# Mutating a nanobody against a Porphyromonas A/B barrel protein

The target is a stress-response A/B barrel domain-containing protein from Porphyromonas, possibly a single domain of it.

Target sequence: MALKHYVLFGFQTEISEEKKRGLLKDIQKDFHNLPEQIVELQDLRIEININPNEQYDFILIATVADLSALSIYAKHEAHQILVQKYIKPYCSLRACVDTQE

Starting nanobody (VHH): QVQLQESGGGLVQPGGSLRLSCSASGSSFSELNMGWYRQALGKQRELVANILINGETLYIDSVKGRFTISRDNAKNMVYLQMNSLKPEDTAVYFCNAKDNDFDEGNRIYYYWGQGTQVTVSS

The predicted pose of the binder on its target:
Amino acid sequence: MALKHYVLFGFQTEISEEKKRGLLKDIQKDFHNLPEQIVELQDLRIEININPNEQYDFILIATVADLSALSIYAKHEAHQILVQKYIKPYCSLRACVDTQE
Amino acid sequence: QVQLQESGGGLVQPGGSLRLSCSASGSSFSELNMGWYRQALGKQRELVANILINGETLYIDSVKGRFTISRDNAKNMVYLQMNSLKPEDTAVYFCNAKDNDFDEGNRIYYYWGQGTQVTVSS
Repeated sequence: MALKHYVLFGFQTEISEEKKRGLLKDIQKDFHNLPEQIVELQDLRIEININPNEQYDFILIATVADLSALSIYAKHEAHQILVQKYIKPYCSLRACVDTQE
Repeated sequence: QVQLQESGGGLVQPGGSLRLSCSASGSSFSELNMGWYRQALGKQRELVANILINGETLYIDSVKGRFTISRDNAKNMVYLQMNSLKPEDTAVYFCNAKDNDFDEGNRIYYYWGQGTQVTVSS
């Protein structure tokens, strides 16, 4: 039984397309390393939006055991470093749903 | 909680300059994306410039090269230097702060000042 944490993110509209492409590459690389650093994080994937008519730029998909594990992942220093580096300065849109299988 | 207060507006001739200031009180100023917006009579509020927590700046095209946003984290201040002012720049200017509290329910809190009038006319 696992919990899936889905988060859609959108960048500020004033960021150039070239900058967005660079951010997306770096975000994908750095976030994919988190499962090696956070034992409660079973898997993490960043998938990039390819439809220019949609307002979100990427989705984060994290797999954890339950809501307690989700809280530990969310507060973990390794995760917070990436939030401060990529999410707080550049993102203006966020939506989230948590599901359980 | 963030409180914002603007100053520096006024009446100026075309081609003139003004410097707007925004004083912020409350915690964690250095963690807020700051910006200036403006609202002309009968129009919707529009972004003018942002300055991000990492110091990076963003401008709308109509003000690039004429306006400069800056911040002083030690003094909790944001500034908008407006040069080569045009009648089209006439508006109420609002300071804005964005607090991305993504850890607690995925919300962005927006804080606004009361505004300062800038009038550009001969």

The site spans target residues F9 to K19 and Q80 to C96, taking in loops, strands and parts of helices. Numbering is sequential along each chain rather than by an antibody scheme. All structures and binding outcomes here are computed, not measured. Each round mutates the incumbent, the best nanobody so far, and is compared with it.

## Round 1: L58I/K98R

Binder L58 in CDR2 packs against target E14, while K98 in CDR3 has no steady partner. The variant is predicted to bind better and becomes the incumbent. I58 still meets E14, and R98 hydrogen-bonds to target Q12 and the P89 and C91 backbone while touching S92. Arginine's branched hydrogen-bond donors plausibly suit these loops, although neither mutation is tested alone.

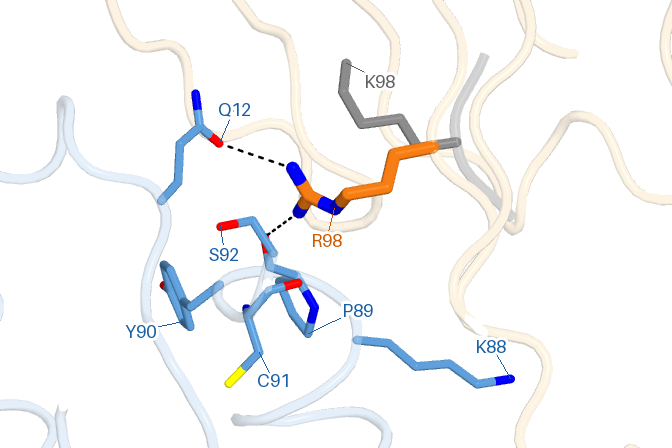
K98R beside target Q12 and K88 to S92, with the old side chain gray, the new one orange and target residues blue. These views use one predicted model apiece and draw its polar contacts as dashes; the description keeps to bonds found in a majority of the models.

## Round 2: N33R/L52P

In CDR1, N33 hydrogen-bonds to the target K88 backbone and touches P89; in CDR2, L52 rests on P89 and Y90. The result is a large predicted loss, with no reliable binding pose. Arginine may crowd the target loop, or proline may distort CDR2.

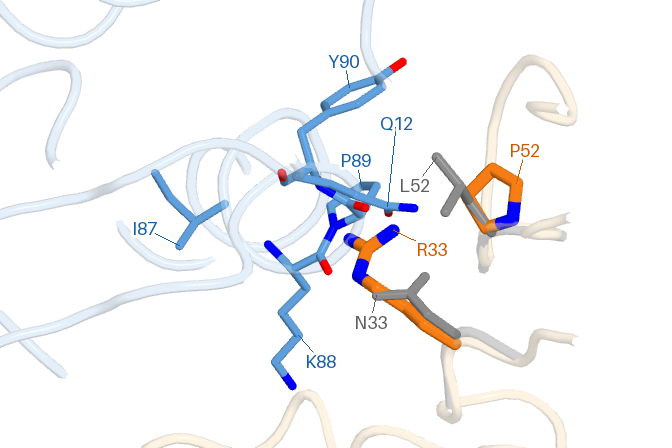
N33R/L52P laid onto the earlier pose, near target Q12 and I87 to Y90.

## Round 3: E31Y/I53F

E31 in CDR1 forms a salt bridge with target K88, and I53 in CDR2 packs against K88 and P89. This pair underperforms badly in silico and cannot be placed with confidence. Lost charge pairing or a poor fit of the aromatic rings could be responsible.

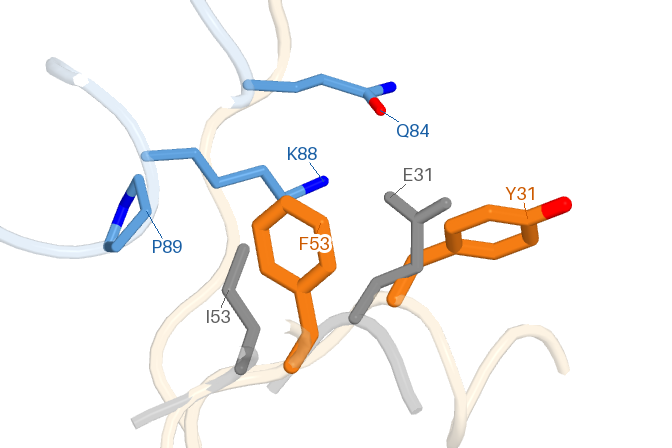
E31Y/I53F near target Q84, K88 and P89.

## Round 4: E56W/N106Q

CDR2's E56 pairs with target K19 and both hydrogen-bonds to and packs against Y90. CDR3's N106 lies against target R94 and hydrogen-bonds to it. Predicted binding is far worse, and no dependable pose emerges. Tryptophan cannot replace the salt bridge, and the longer glutamine may misplace its amide.

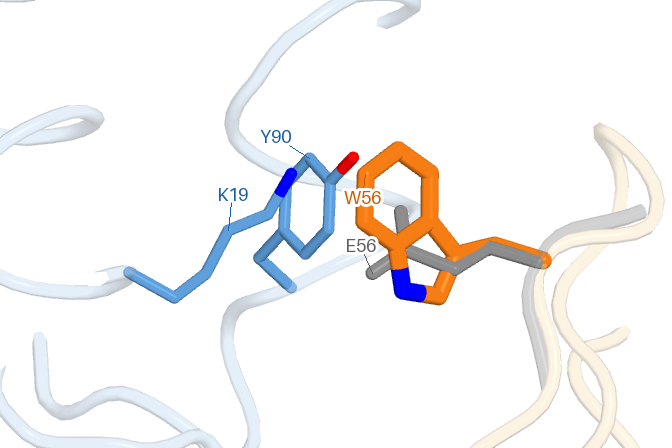
E56W laid onto the earlier pose, near target K19 and Y90.

## Round 5: L52E/F102V

Binder L52 contacts target P89 and Y90, while F102 in CDR3 sits among V83, I87, K88 and R94. A large predicted loss follows, leaving the pose uncertain. Both mutations probably weaken nonpolar packing, one by introducing charge and the other by shrinking the side chain.

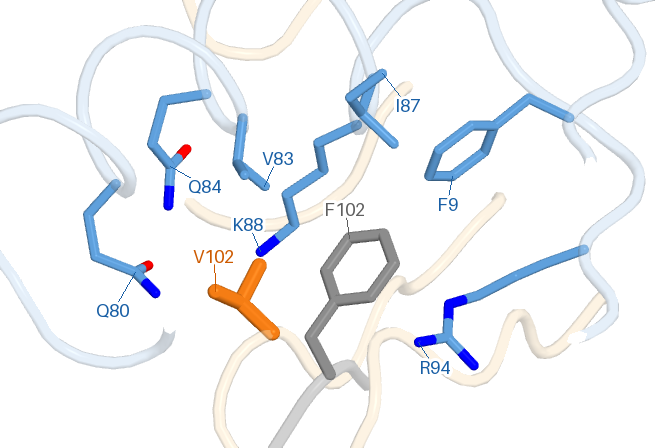
F102V near target F9, V83, I87, K88 and R94.

## Round 6: E31Q/N54T

Binder E31 is salt-bridged to target K88, and N54 in CDR2 hydrogen-bonds to Y90. The variant is predicted to bind worse. Q31 merely packs on K88, T54 touches P89 instead of bonding to Y90, and binder R98 loses its bonds to the target backbone. The forfeited polar contacts are a likely cause.

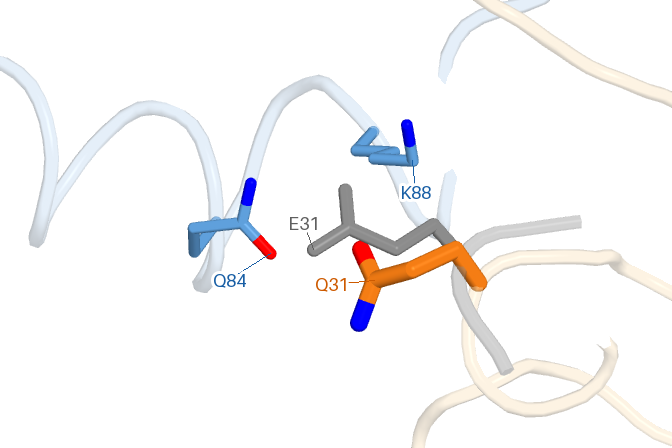
E31Q near target Q84 and K88.

## Round 7: R98S/Y110L

Binder R98 bonds to target Q12, P89 and C91, and Y110 in CDR3 bonds to the S92 backbone. The pair underperforms in silico. Neither new residue holds a steady contact. Serine is probably too short to stand in for arginine, though the effect of Y110L cannot be separated.

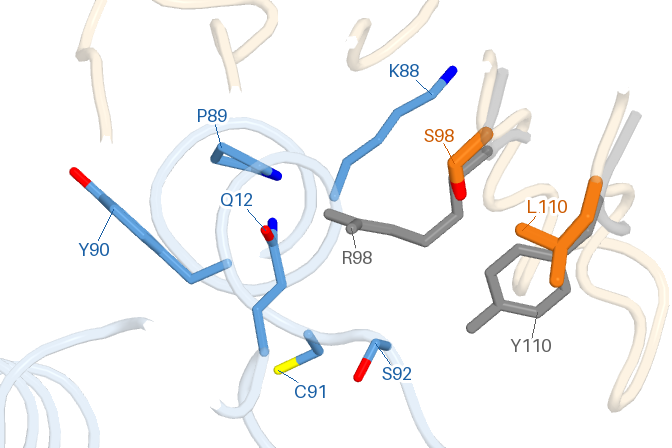
R98S/Y110L near target Q12 and K88 to S92.

## Round 8: S28I/Y110E

S28 in CDR1 makes no lasting target contact, whereas Y110 hydrogen-bonds to the target S92 backbone. The outcome is a predicted gain, and both mutations are carried forward. Neither new side chain steadily touches the target, so direct contacts do not explain it. Elsewhere, binder Y37 bonds to target E14, and binder N33 shifts its bonding from K88 to Q12 and P89 as binder R98 releases Q12.

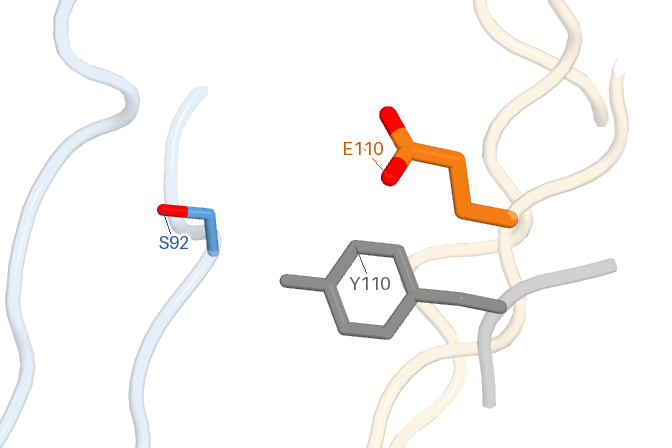
Y110E near target S92.

## Round 9: N100R/I108P

Within CDR3, N100 hydrogen-bonds to the backbone of target K88 and C91, and I108 packs on S92. The variant is predicted to bind much worse. R100 keeps the C91 bond but leaves K88 for S92, which P108 also touches. Arginine may be too long for this backbone niche, and proline may reshape CDR3.

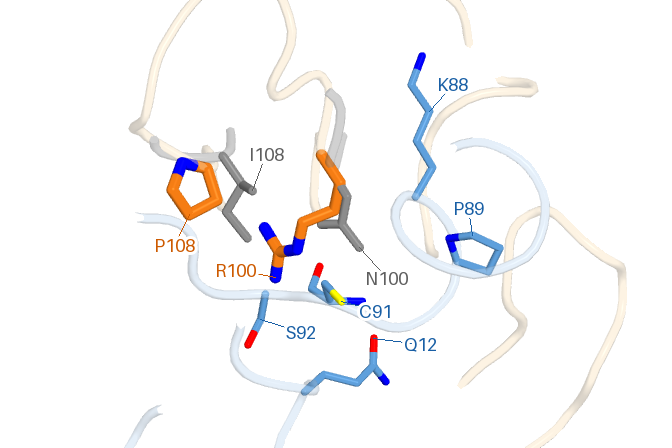
N100R/I108P near target Q12, K88, P89, C91 and S92.

## Round 10: N50D/I53V

In CDR2, N50 hydrogen-bonds to target Q12 and I53 lies against K88 and P89. Together the mutations give a large predicted loss. V53 retains its partners, but D50 loses the bond and puts a negative charge near target E14. Repulsion is a plausible explanation, though smaller packing area at position 53 may contribute.

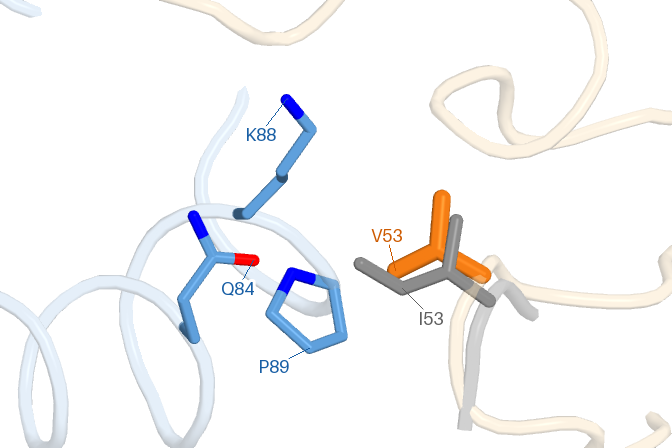
I53V near target Q84, K88 and P89.

## Round 11: E56R/F102L

Binder E56 engages target K19 and Y90, and F102 now packs along C91 to R94. This variant falls far behind in silico and yields no credible pose. Arginine would face a like charge in K19, while leucine lacks phenylalanine's flat surface; either could matter.

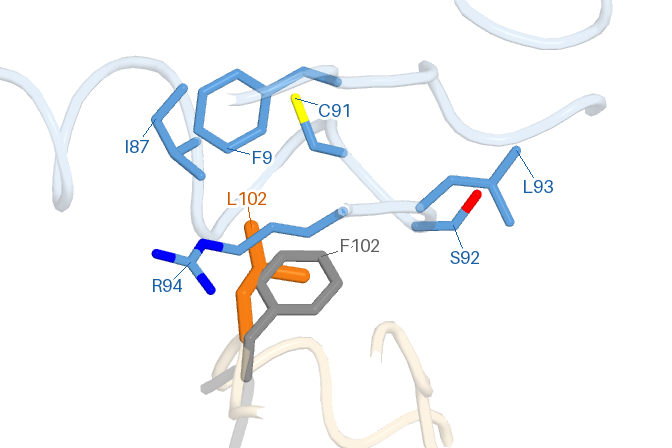
F102L near target F9, I87 and C91 to R94.

## Round 12: N33Y/F102M

Binder N33 bonds to target Q12 and the P89 backbone, while F102 covers C91 to R94. Binding is predicted to be much worse. Y33 packs on Q12 and P89 and bonds to the K88 backbone; M102 keeps the old partners and adds F9. However, binder N50 loses its Q12 bond and N100 lets go of K88, suggesting that added packing does not offset disturbed hydrogen bonds.

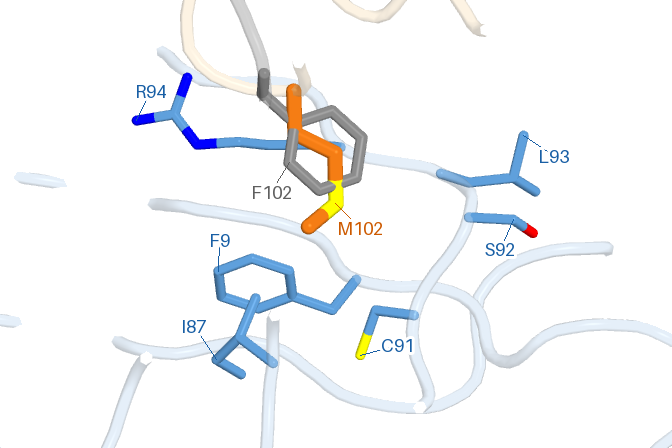
F102M near target F9, I87 and C91 to R94.

## Round 13: L52F/D99G

Binder L52 rests on target Y90, and D99 in CDR3 has no steady partner. The combination is a predicted loss. F52 additionally reaches target I15, and G99 stays unengaged, while the binder's E31 and N50 lose their links to target K88 and Q12. The ring may displace neighbors, or glycine may loosen CDR3.

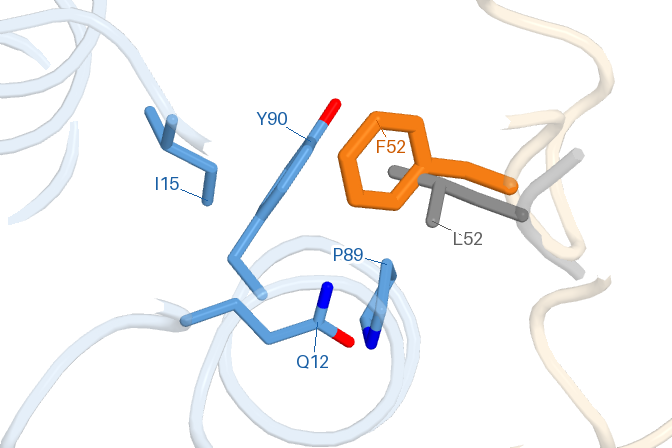
L52F near target Q12, I15, P89 and Y90.

## Round 14: N54G/N106T

Binder N54 hydrogen-bonds to target Y90; N106 bonds to R94 and packs against R94 and A95. The variant underperforms by a wide margin in silico. G54 has no steady contact, T106 only packs on R94, and binder N50 loses its Q12 bond. Removing both amides probably costs useful hydrogen bonding.

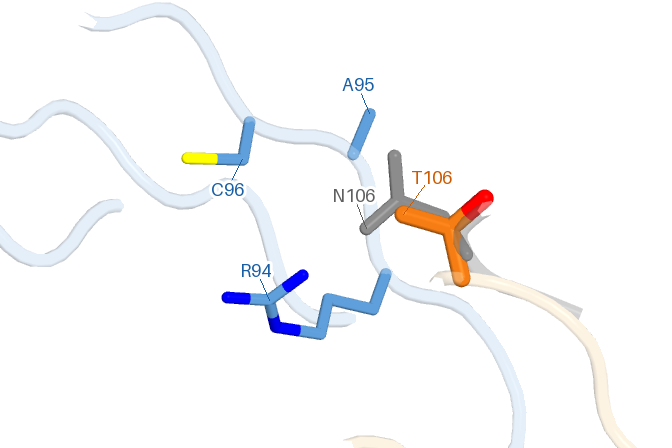
N106T near target R94, A95 and C96.

## Round 15: D99T/I108V

Binder D99 lacks a lasting contact, and I108 packs on target S92. The variant outperforms the incumbent in silico and replaces it. T99 only grazes target K88, and V108 stays on S92. The binder's N100 backbone gains a bond to K88 and I58 reaches target I15, although E31 loses its salt bridge. CDR3 may be better seated, but neither mutation can be credited alone.

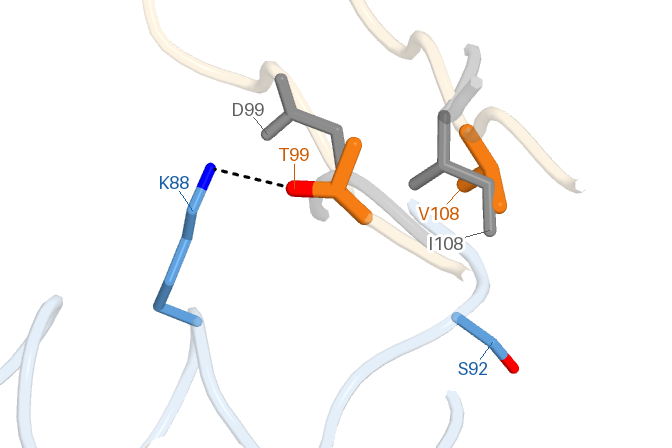
D99T/I108V near target K88 and S92.

## Round 16: T99D/N106D

Binder T99 brushes target K88, while N106 packs against and hydrogen-bonds to R94. The variant is predicted to bind worse. D106 forms a salt bridge with R94, but D99 has no steady partner, and the N100 backbone bond and I15 contact gained in round 15 disappear. The new charge pair may not repay those losses or the cost of shedding water.

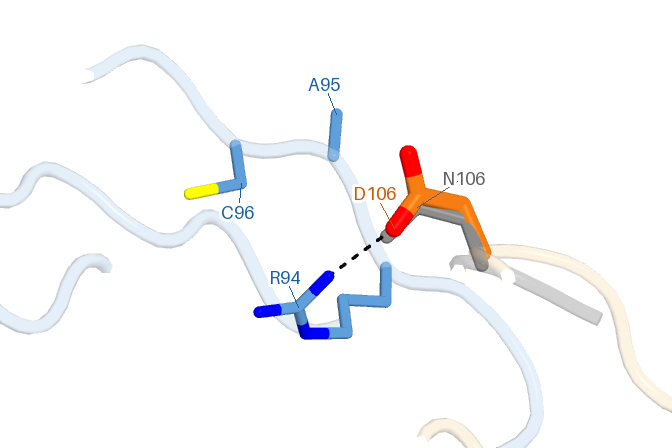
N106D near target R94, A95 and C96.

## Round 17: L52F/F102Y

Binder L52 packs on target Y90, and F102 now contacts F9, I87 and R94. The predicted loss is large, with no trustworthy pose. F52 allowed a pose in round 13, so the tyrosine hydroxyl may fit poorly in this largely nonpolar patch, although the accompanying residues differ.

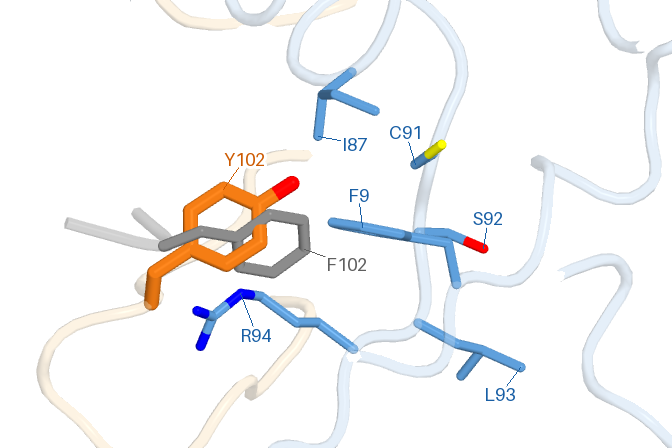
F102Y near target F9, I87 and C91 to R94.

## Round 18: T99R/N100D

Binder T99 lightly touches target K88, and N100 hydrogen-bonds with K88 and C91. The pair underperforms in silico. R99 finds no steady partner, D100 only packs on target S92, and binder R98 loses the salt bridge it has by now formed with target E14. Aspartate cannot donate side-chain hydrogen bonds to backbone carbonyls, which may explain part of the loss.

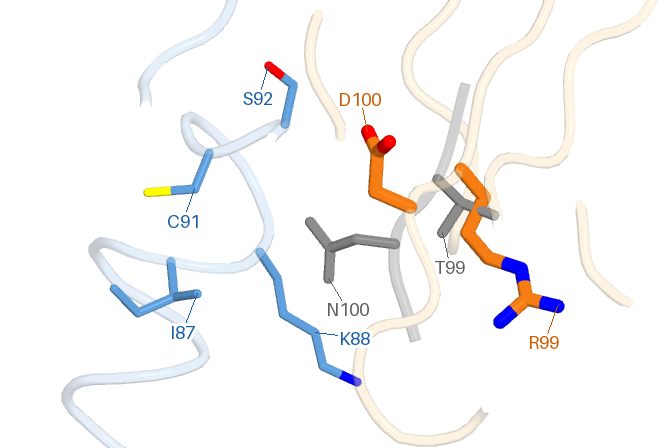
T99R/N100D near target I87, K88, C91 and S92.

## The best design

The round 15 design is the best overall. It carries S28I/L58I/K98R/D99T/I108V/Y110E, has a confidently modelled interface, and is predicted to bind far better than the starting nanobody.

Final sequence: QVQLQESGGGLVQPGGSLRLSCSASGSIFSELNMGWYRQALGKQRELVANILINGETIYIDSVKGRFTISRDNAKNMVYLQMNSLKPEDTAVYFCNARTNDFDEGNRVYEYWGQGTQVTVSS

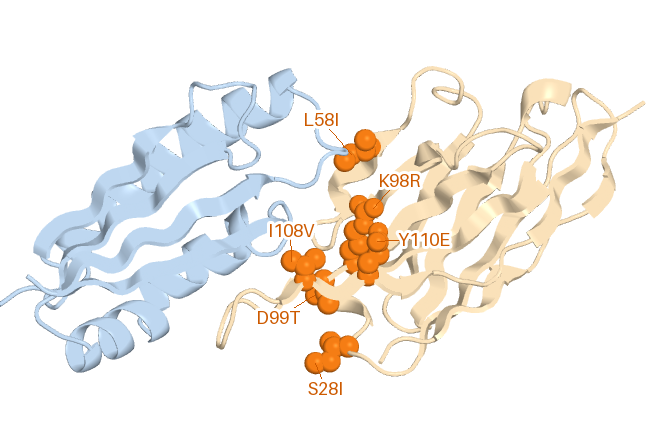
The final complex, with the target pale blue, the binder pale orange and side chains that differ from the start as orange spheres.

## What the predictions favor

Because mutations come in pairs, these preferences are inferences. The predictions favor compact, neutral amides at the binder's hydrogen-bonding positions: N33 for target Q12 and P89, N50 for Q12, N54 for Y90, N100 for the K88 and C91 backbone, and N106 for R94. They also favor complementary charges, with binder E56 facing target K19 and binder R98 facing target E14.

For packing, they favor binder F102 against target F9, I87 and R94; every variant replacing it with valine, leucine, methionine or tyrosine suffers a large predicted loss. Aliphatic side chains suit the other packing positions: L52 on target Y90, I53 on K88 and P89, I58 on E14 and I15, and V108 on S92.

The predictions argue against an acid at binder position 50, a positive charge at 56, bulky replacements for N33 or N100, and proline at 52 or 108. They favor preserving the hydrogen-bond network around the target's Q12 and K88 to C91 loops over adding contacts that disturb it.